The target is a DUF3247 family protein from Lysobacter: MSRKIEHVHTDPAAIARIQERIEQLPGGAHVSLLMEDGEEIEGIVVVRPSAQLFFGPDGTEGTNARVRLSQPAMYQPESVANTDVWLDRIVLVRRLDPEPQPLPAPGH

The starting design is an 88-residue minibinder: HITVYVREAHGYVYIYVYDERGNELYKQFFEREKRYRDERGRWFVYVTSVRMDPNGRNEVERYRLYIDRDASVDEIVDKIIEEARRRL

Computed backbone of the complex, before any changes:
Amino acid sequence: MSRKIEHVHTDPAAIARIQERIEQLPGGAHVSLLMEDGEEIEGIVVVRPSAQLFFGPDGTEGTNARVRLSQPAMYQPESVANTDVWLDRIVLVRRLDPEPQPLPAPGH
Amino acid sequence: HITVYVREAHGYVYIYVYDERGNELYKQFFEREKRYRDERGRWFVYVTSVRMDPNGRNEVERYRLYIDRDASVDEIVDKIIEEARRRL
């Protein structure tokens, strides 16, 4: 059921690209995603995605990954709504928040 | 005691809150240039708060932070920090 999806990948290059996207999407990151259709989706990574095995339409078992983003709800900007995005459809990840920095020593 | 850092990027102002061990507890941010009014004419900004979970699942919420009409970015940041310190 949830294991059948439109696109799965078995070739090493596509799998490597998915892994690269995973590294760009740590939990808590504020990102903007450029999708293959030209849509830009901005949100907070709820949890770091992981590569998983799924079945494609022809029954082939292959790799993909899904990331959940929290966004302001369309009609209630005080609320958040979650959106799931497939990593193989992402053209570009832009990190909006500054990268985490090492904390100073206690007693700062 | 907590440690607080403030950064600006991409039109947002980010406030990072860490515990004494160096764990990121919260990240809060608001749009630097956007100001909003409610039906009663009170001014506010939307603040997005990201609570860091040790198990890797983050909680996200948004809230209104009421401000004076002329509140500077620094005044808004101070208000967020003051509220964060009171909670700890």
């Amino acid at each position: 059921m949830s294991r059948k999806i439109e696109h799965v990948h078995t070739d090493p290059a596509a799998i490597a690209r998915i892994q690269e996207r995973i590294e760009q999407l740590p939990g808590g990151a504020h990102v903007s995603l450029l999708m293959e259709d030209g849509e830009e989706i901005e949100g907070i990574v709820v949890v770091r995605p992981s590569a998983q095995l799924f079945f494609g339409p022809d029954g082939t078992e292959g790799t993909n990954a899904r990331v959940r983003l929290s966004q302001p709800a369309m009609y209630q900007p005080e609320s958040v709504a979650n959106t799931d995005v497939w990593l193989d459809r992402i053209v570009l990840v832009r990190r909006l928040d500054p990268e985490p920095q090492p904390l100073p020593a206690p007693g700062h | 005691h907590i440690t607080v850092y403030v950064r600006e990027a991409h039109g947002y102002v980010y406030i990072y809150v860490y515990d004494e061990r160096g764990n990121e507890l919260y990240k809060q941010f608001f749009e630097r240039e956007k100001r909003y009014r409610d039906e009663r004419g009170r001014w506010f900004v939307y603040v997005t708060s990201v609570r860091m979970d040790p198990n890797g699942r983050n909680e996200v919420e948004r809230y209104r932070l009421y401000i004076d009409r002329d509140a500077s970015v620094d005044e808004i940041v101070d208000k967020i920090i003051e509220e964060a310190r009171r909670r700890l």

The site spans several of the target's strands and the loops around them. The strands offer G28, H30, E42 and the nonpolar I44 and P72, with V46 in an adjoining loop. Another loop carries M74, Q76 and the acidic E78, and a proline-rich stretch runs from L96 to Q101. All structures and effects on binding described here come from computer prediction, with nothing measured in a lab.

The binder's R7, on its first strand, rests against the target's P98. Does R7M leave affinity intact? Yes, predicted affinity is about the same, and the starting design remains the running best. Methionine lies against P98 too, which suggests that this contact needs no charge.

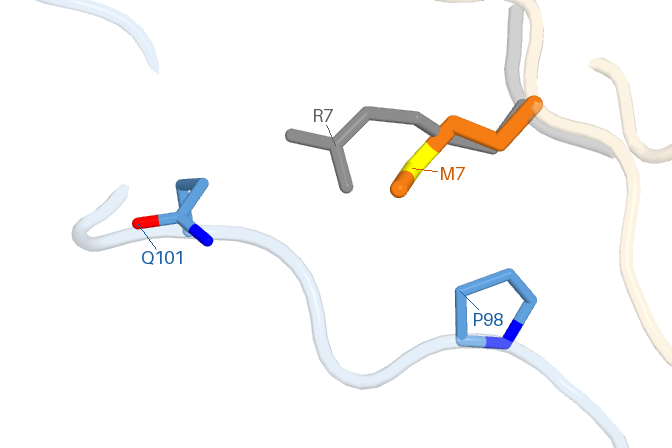
R7M beside the target's P98 and Q101, with the old side chain in gray, the new one in orange and target residues in blue. The close-ups each come from a single predicted structure, whose polar contacts are dashed; the discussion ignores those that don't recur across predictions.

The next mutant combines T3A, Y14Q and K27T. T3 has no steady contact, while Y14 hydrogen-bonds to the target's H30 and the backbone of L96 and D97, and lies along L96 to P98. K27 forms a salt bridge with the target's D97 and a hydrogen bond to the G28 backbone. Is the combination favourable? No, it is predicted to be highly unfavourable. The binder cannot be placed on the target with confidence. Losing the Y14 and K27 bonds is a plausible cause, though the mutations cannot be judged separately.

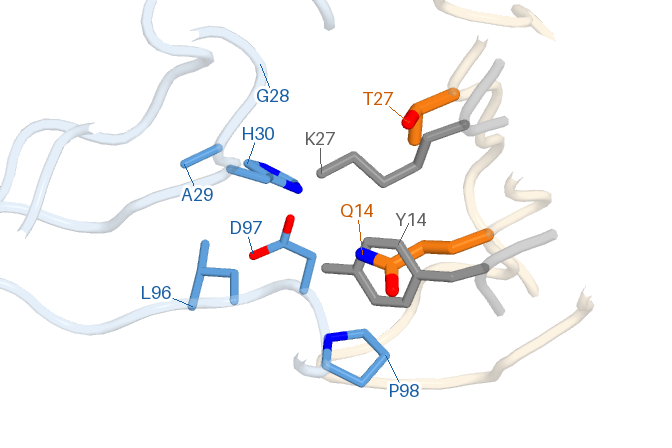
Y14Q and K27T, with the target's G28 to H30 and L96 to P98.

E61, on the binder's sixth strand, only grazes the target's V80. Does the E61Q mutant bind more tightly than the running best? No, modelled binding is essentially unchanged, and the mutation is not kept. Glutamine grazes V80 just as lightly, so the charge here seems to matter little.

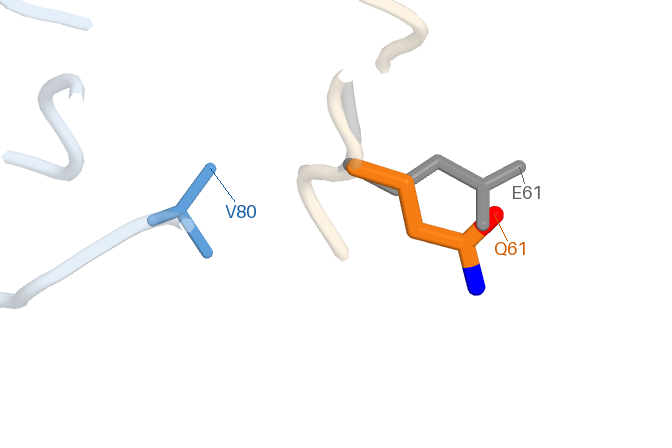
E61Q near the target's V80.

K27E reverses the charge of the third-strand lysine, which bonds to the target's D97 and G28 but also sits near its positive R95. Does affinity survive the swap? No, predicted affinity drops sharply. Both bonds vanish, and the binder's Y14 loses its packing against L96. Glutamate puts a negative charge beside D97, which apparently matters more than any relief near R95.

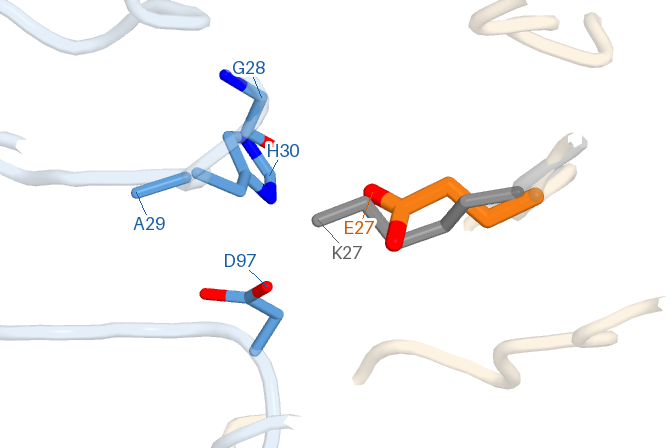
K27E with the target's G28, A29, H30 and D97.

On the sixth strand, the binder's N58 pairs backbone to backbone with the target's V46 and also hydrogen-bonds to that backbone through its side chain. Is N58V a favourable change? Yes, the prediction is favourable, and this mutant becomes the running best. Valine nestles against the target's G27, G28 and V46. It suits a strand, and its nonpolar branches probably cover this patch better than an amide does.

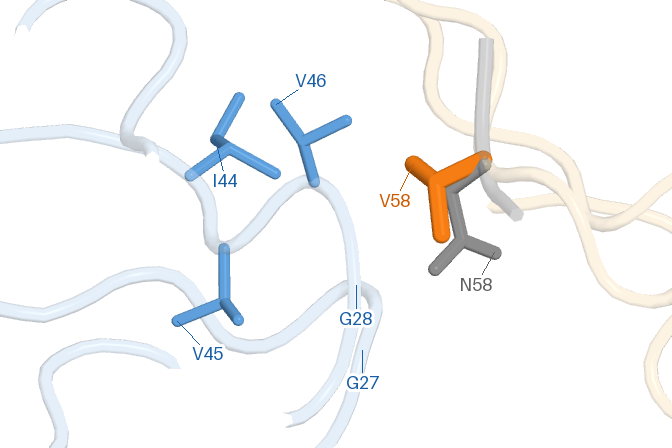
N58V among the target's G27, G28 and I44 to V46.

Y12K, R21N and R62L come together. Y12, on the second strand, touches the target's H30 and hydrogen-bonds to E42, while R21 sits in a loop without steady contact. R62, on the sixth strand, lies against the target's P72, E78 and V80 and bonds to the P77 backbone. Does this mutant bind more tightly than the running best? Yes, it is predicted to, and all three mutations are carried forward.

K12 keeps the H30 contact and forms a salt bridge with E42, and L62 settles against P72, M74 and E78. Elsewhere, the binder's Y5 and Y16 reach the target's P100, and its R37 gains a backbone hydrogen bond to Q76. Either the charge pair or the nonpolar packing could explain the gain, but neither is tested alone.

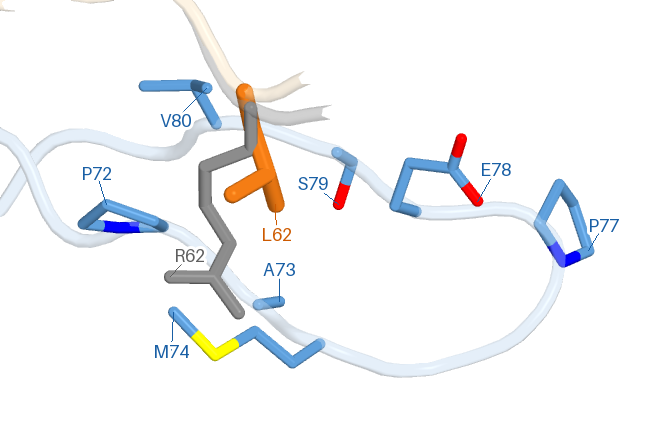
R62L with target residues including P72, M74, P77, E78 and V80.

The binder now has K12 paired with E42, V58 against the glycines and V46, and L62 against P72 and M74. Does restoring the original residues, through K12Y, V58N and L62R, leave affinity intact? No, computed affinity drops. The old hydrogen bonds return, while the salt bridge and the packing on the glycines and M74 disappear. This mutant is simply the start plus R21N, so that loop mutation is unlikely to account for the gains by itself.

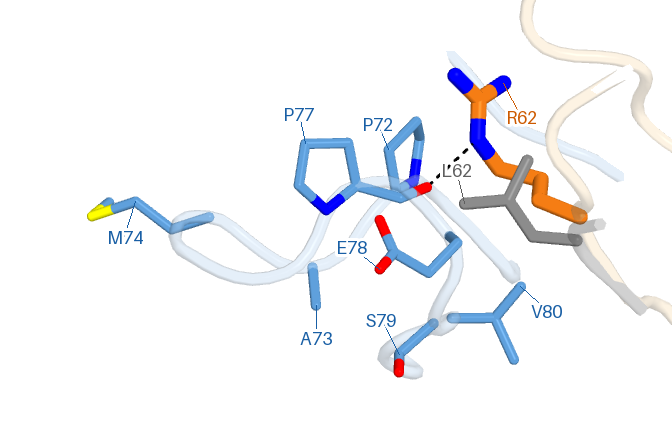
L62R with target residues including P72, M74, P77, E78 and V80.

K27M puts an uncharged side chain of similar shape in place of the lysine bonded to the target's D97 and G28. Would that favour binding? No, it is strongly unfavourable in the model. Methionine touches D97 but makes neither bond, and the binder loses contacts with the target's P100 and Q76. Filling the space seems insufficient without the charged tip.

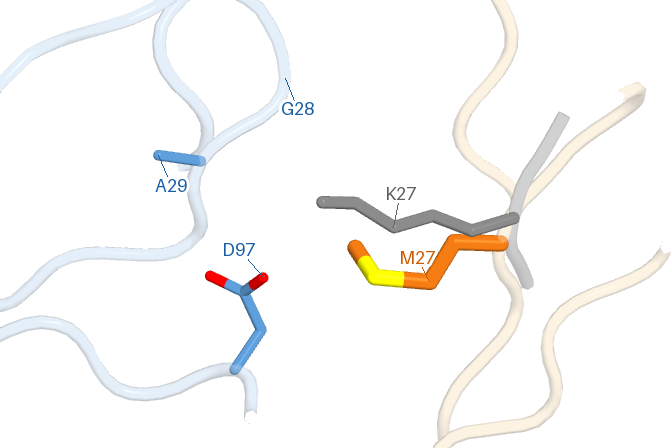
K27M beside the target's G28, A29 and D97.

Y46, on the binder's fifth strand, leans on the target's M74 and E78 and hydrogen-bonds to E78 and the Y75 backbone. Does Y46M give a tighter binder than the running best? No, predicted binding is weaker. Methionine preserves the packing but neither hydrogen bond, which points to the tyrosine hydroxyl as a useful part of this contact.

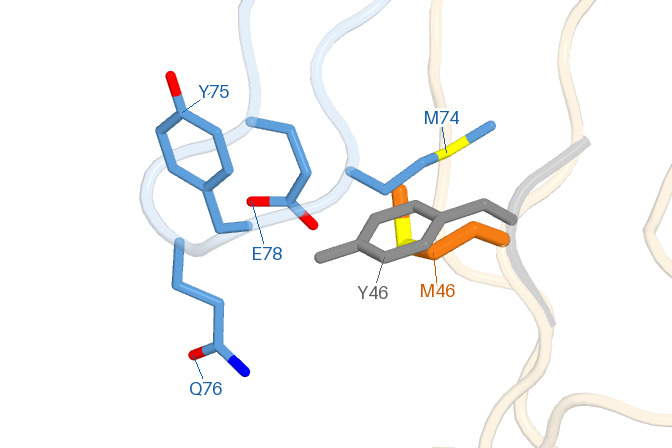
Y46M with the target's M74, Y75, Q76 and E78.

The binder's Y16, on the second strand, hydrogen-bonds to the backbone of the target's P98 and rests on P100. Does affinity hold up with Y16L? No, it is predicted to fall steeply. Leucine touches P98 without bonding to it and no longer reaches P100, while the binder's A9 loses its own P98 contact. Aromatic rings sit well against prolines, and leucine probably lacks both the reach and the polar tip this stretch calls for.

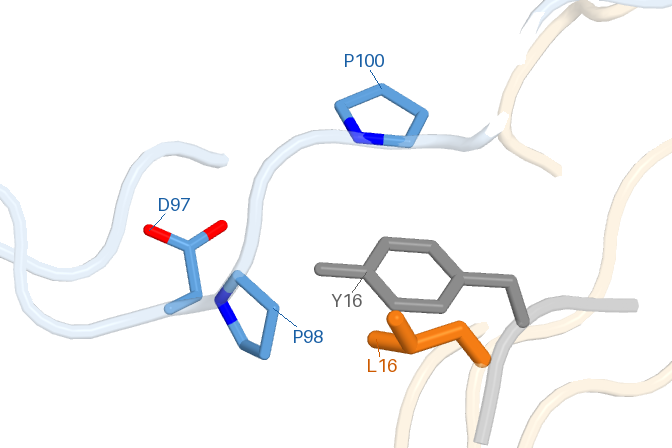
Y16L beside the target's D97, P98 and P100.

Another mutant joins H10W, D38Q and M52H. H10, in a binder loop, touches the target's L96 and bonds to its backbone, whereas D38 and M52 merely brush the target's Q76 and G27, respectively. Is this set good for binding? No, the computed effect is very unfavourable. Tryptophan lies against R94 and L96 and bonds to the R95 backbone instead, Q38 has no steady contact, and H52 skims G27 and G28. Contacts with the target's Q101, Q76 and M74 are lost elsewhere. The bulky tryptophan may shift the binder, but the contacts do not single out a cause.

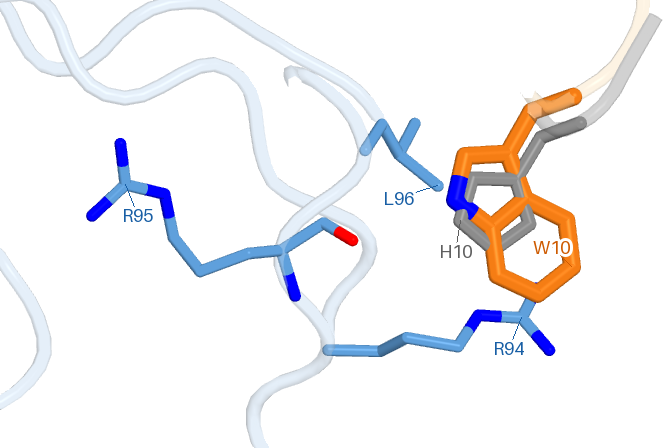
H10W with the target's R94, R95 and L96.

E20 lies in a binder loop and makes no lasting contact with the target. Does E20N tighten binding relative to the running best? No, predicted binding is much the same, so E20 stays. Asparagine finds no steady partner either, as expected for a position outside the interface.

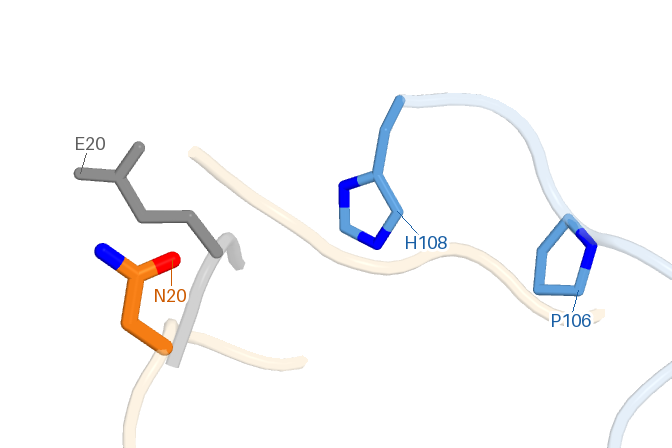
E20N with the target's P106 and H108.

M52, on the binder's fifth strand, only just reaches the target's G27. Does M52F leave affinity where it is? No, predicted affinity actually increases, and this mutant takes over as the running best. Phenylalanine sits against the target's G28. Glycine leaves its backbone exposed, and a flat ring likely covers that surface better than a flexible methionine.

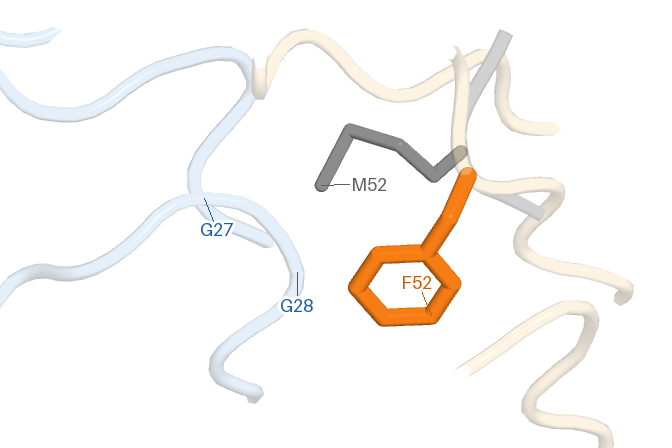
M52F beside the target's G27 and G28.

On the third strand, the binder's F29 rests against the target's H30 and I44. Is F29T a helpful change? No, it is modelled as unfavourable. Threonine hardly reaches H30 and loses I44, while the binder's K12 comes off H30 and its Y14 trades a hydrogen bond to H30 for packing. The large ring appears both to fill this space and to support its neighbours.

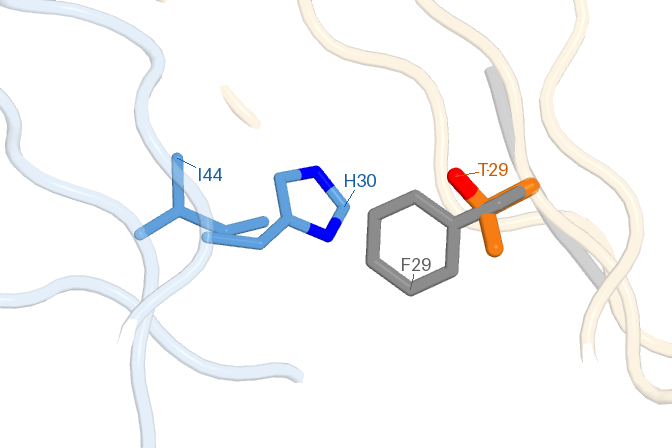
F29T with the target's H30 and I44.

Y5D, K27I and E61L arrive as a group. Y5, on the first strand, lies against the target's P100 and Q101, K27 holds D97 and G28, and E61 grazes V80. Does this mutant bind more tightly than the running best? No, binding is predicted to be far weaker. D5 has no steady contact, I27 only brushes G28, and L61 still grazes V80. The single mutations at K27 make the lost lysine a likely contributor, though losing Y5 may add to the cost.

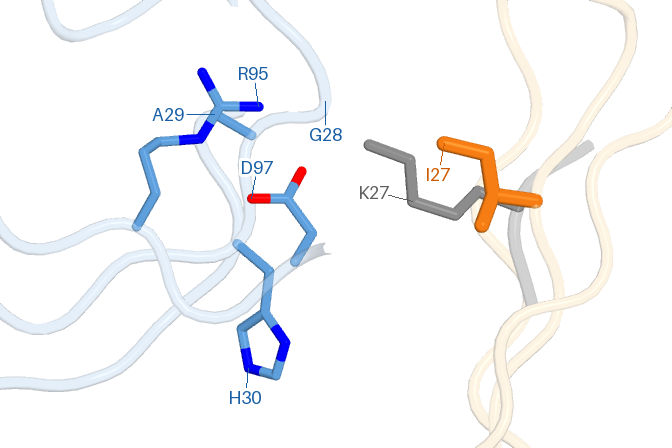
K27I with the target's G28 to H30, R95 and D97.

K27H offers a polar ring where the binder's lysine bonds to the target's D97 and G28. Does it preserve affinity? No, predicted affinity drops, though the setback is milder than those seen earlier with glutamate or methionine. Histidine makes only faint contact with G28 and no salt bridge, and the binder's Y5 slips off P100 and Q101. Being shorter and mostly uncharged, histidine probably cannot do lysine's job.

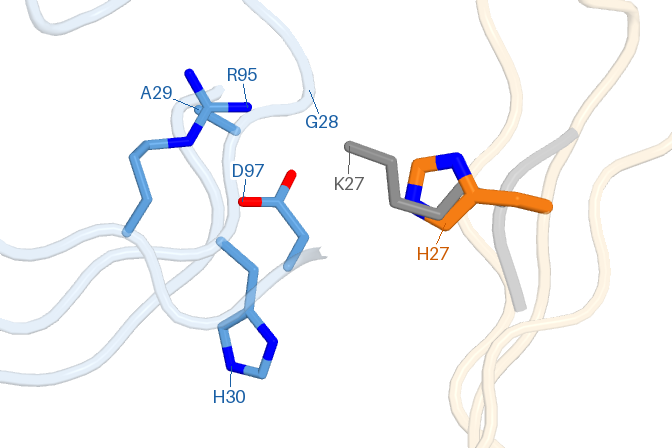
K27H with the target's G28 to H30, R95 and D97.

The best design overall carries Y12K, R21N, M52F, N58V and R62L: HITVYVREAHGKVYIYVYDENGNELYKQFFEREKRYRDERGRWFVYVTSVRFDPNGRVEVELYRLYIDRDASVDEIVDKIIEEARRRL

It is predicted to bind far better than the start, and its interface is modelled with confidence.

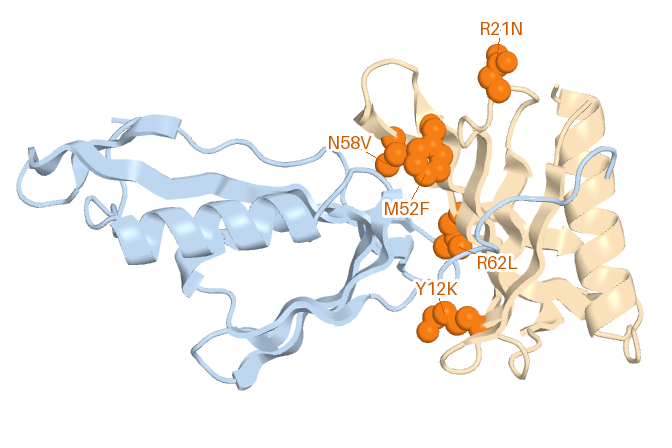
The final complex, with the target in pale blue, the binder in pale orange and side chains that differ from the start as orange spheres.

Against this target, the predictions favour a lysine at binder position 27, able to reach both the target's D97 and its G28 backbone. They favour tyrosines that pack and hydrogen-bond at once: Y16 along the target's proline-rich stretch, Y46 at M74 and E78, and probably Y14, which is never changed alone. Nonpolar side chains suit the surface around the target's G28, H30, I44 and V46, with phenylalanine at binder positions 29 and 52 and valine at 58. The binder's K12 and L62 are supported only as part of a group, and K12's salt bridge is absent from the final model.

Binder positions 7, 20 and 61 tolerate the loss of their charges. The changes to avoid, by these predictions, are an acidic or uncharged residue at 27 and smaller, nonaromatic side chains at 16, 29 and 46.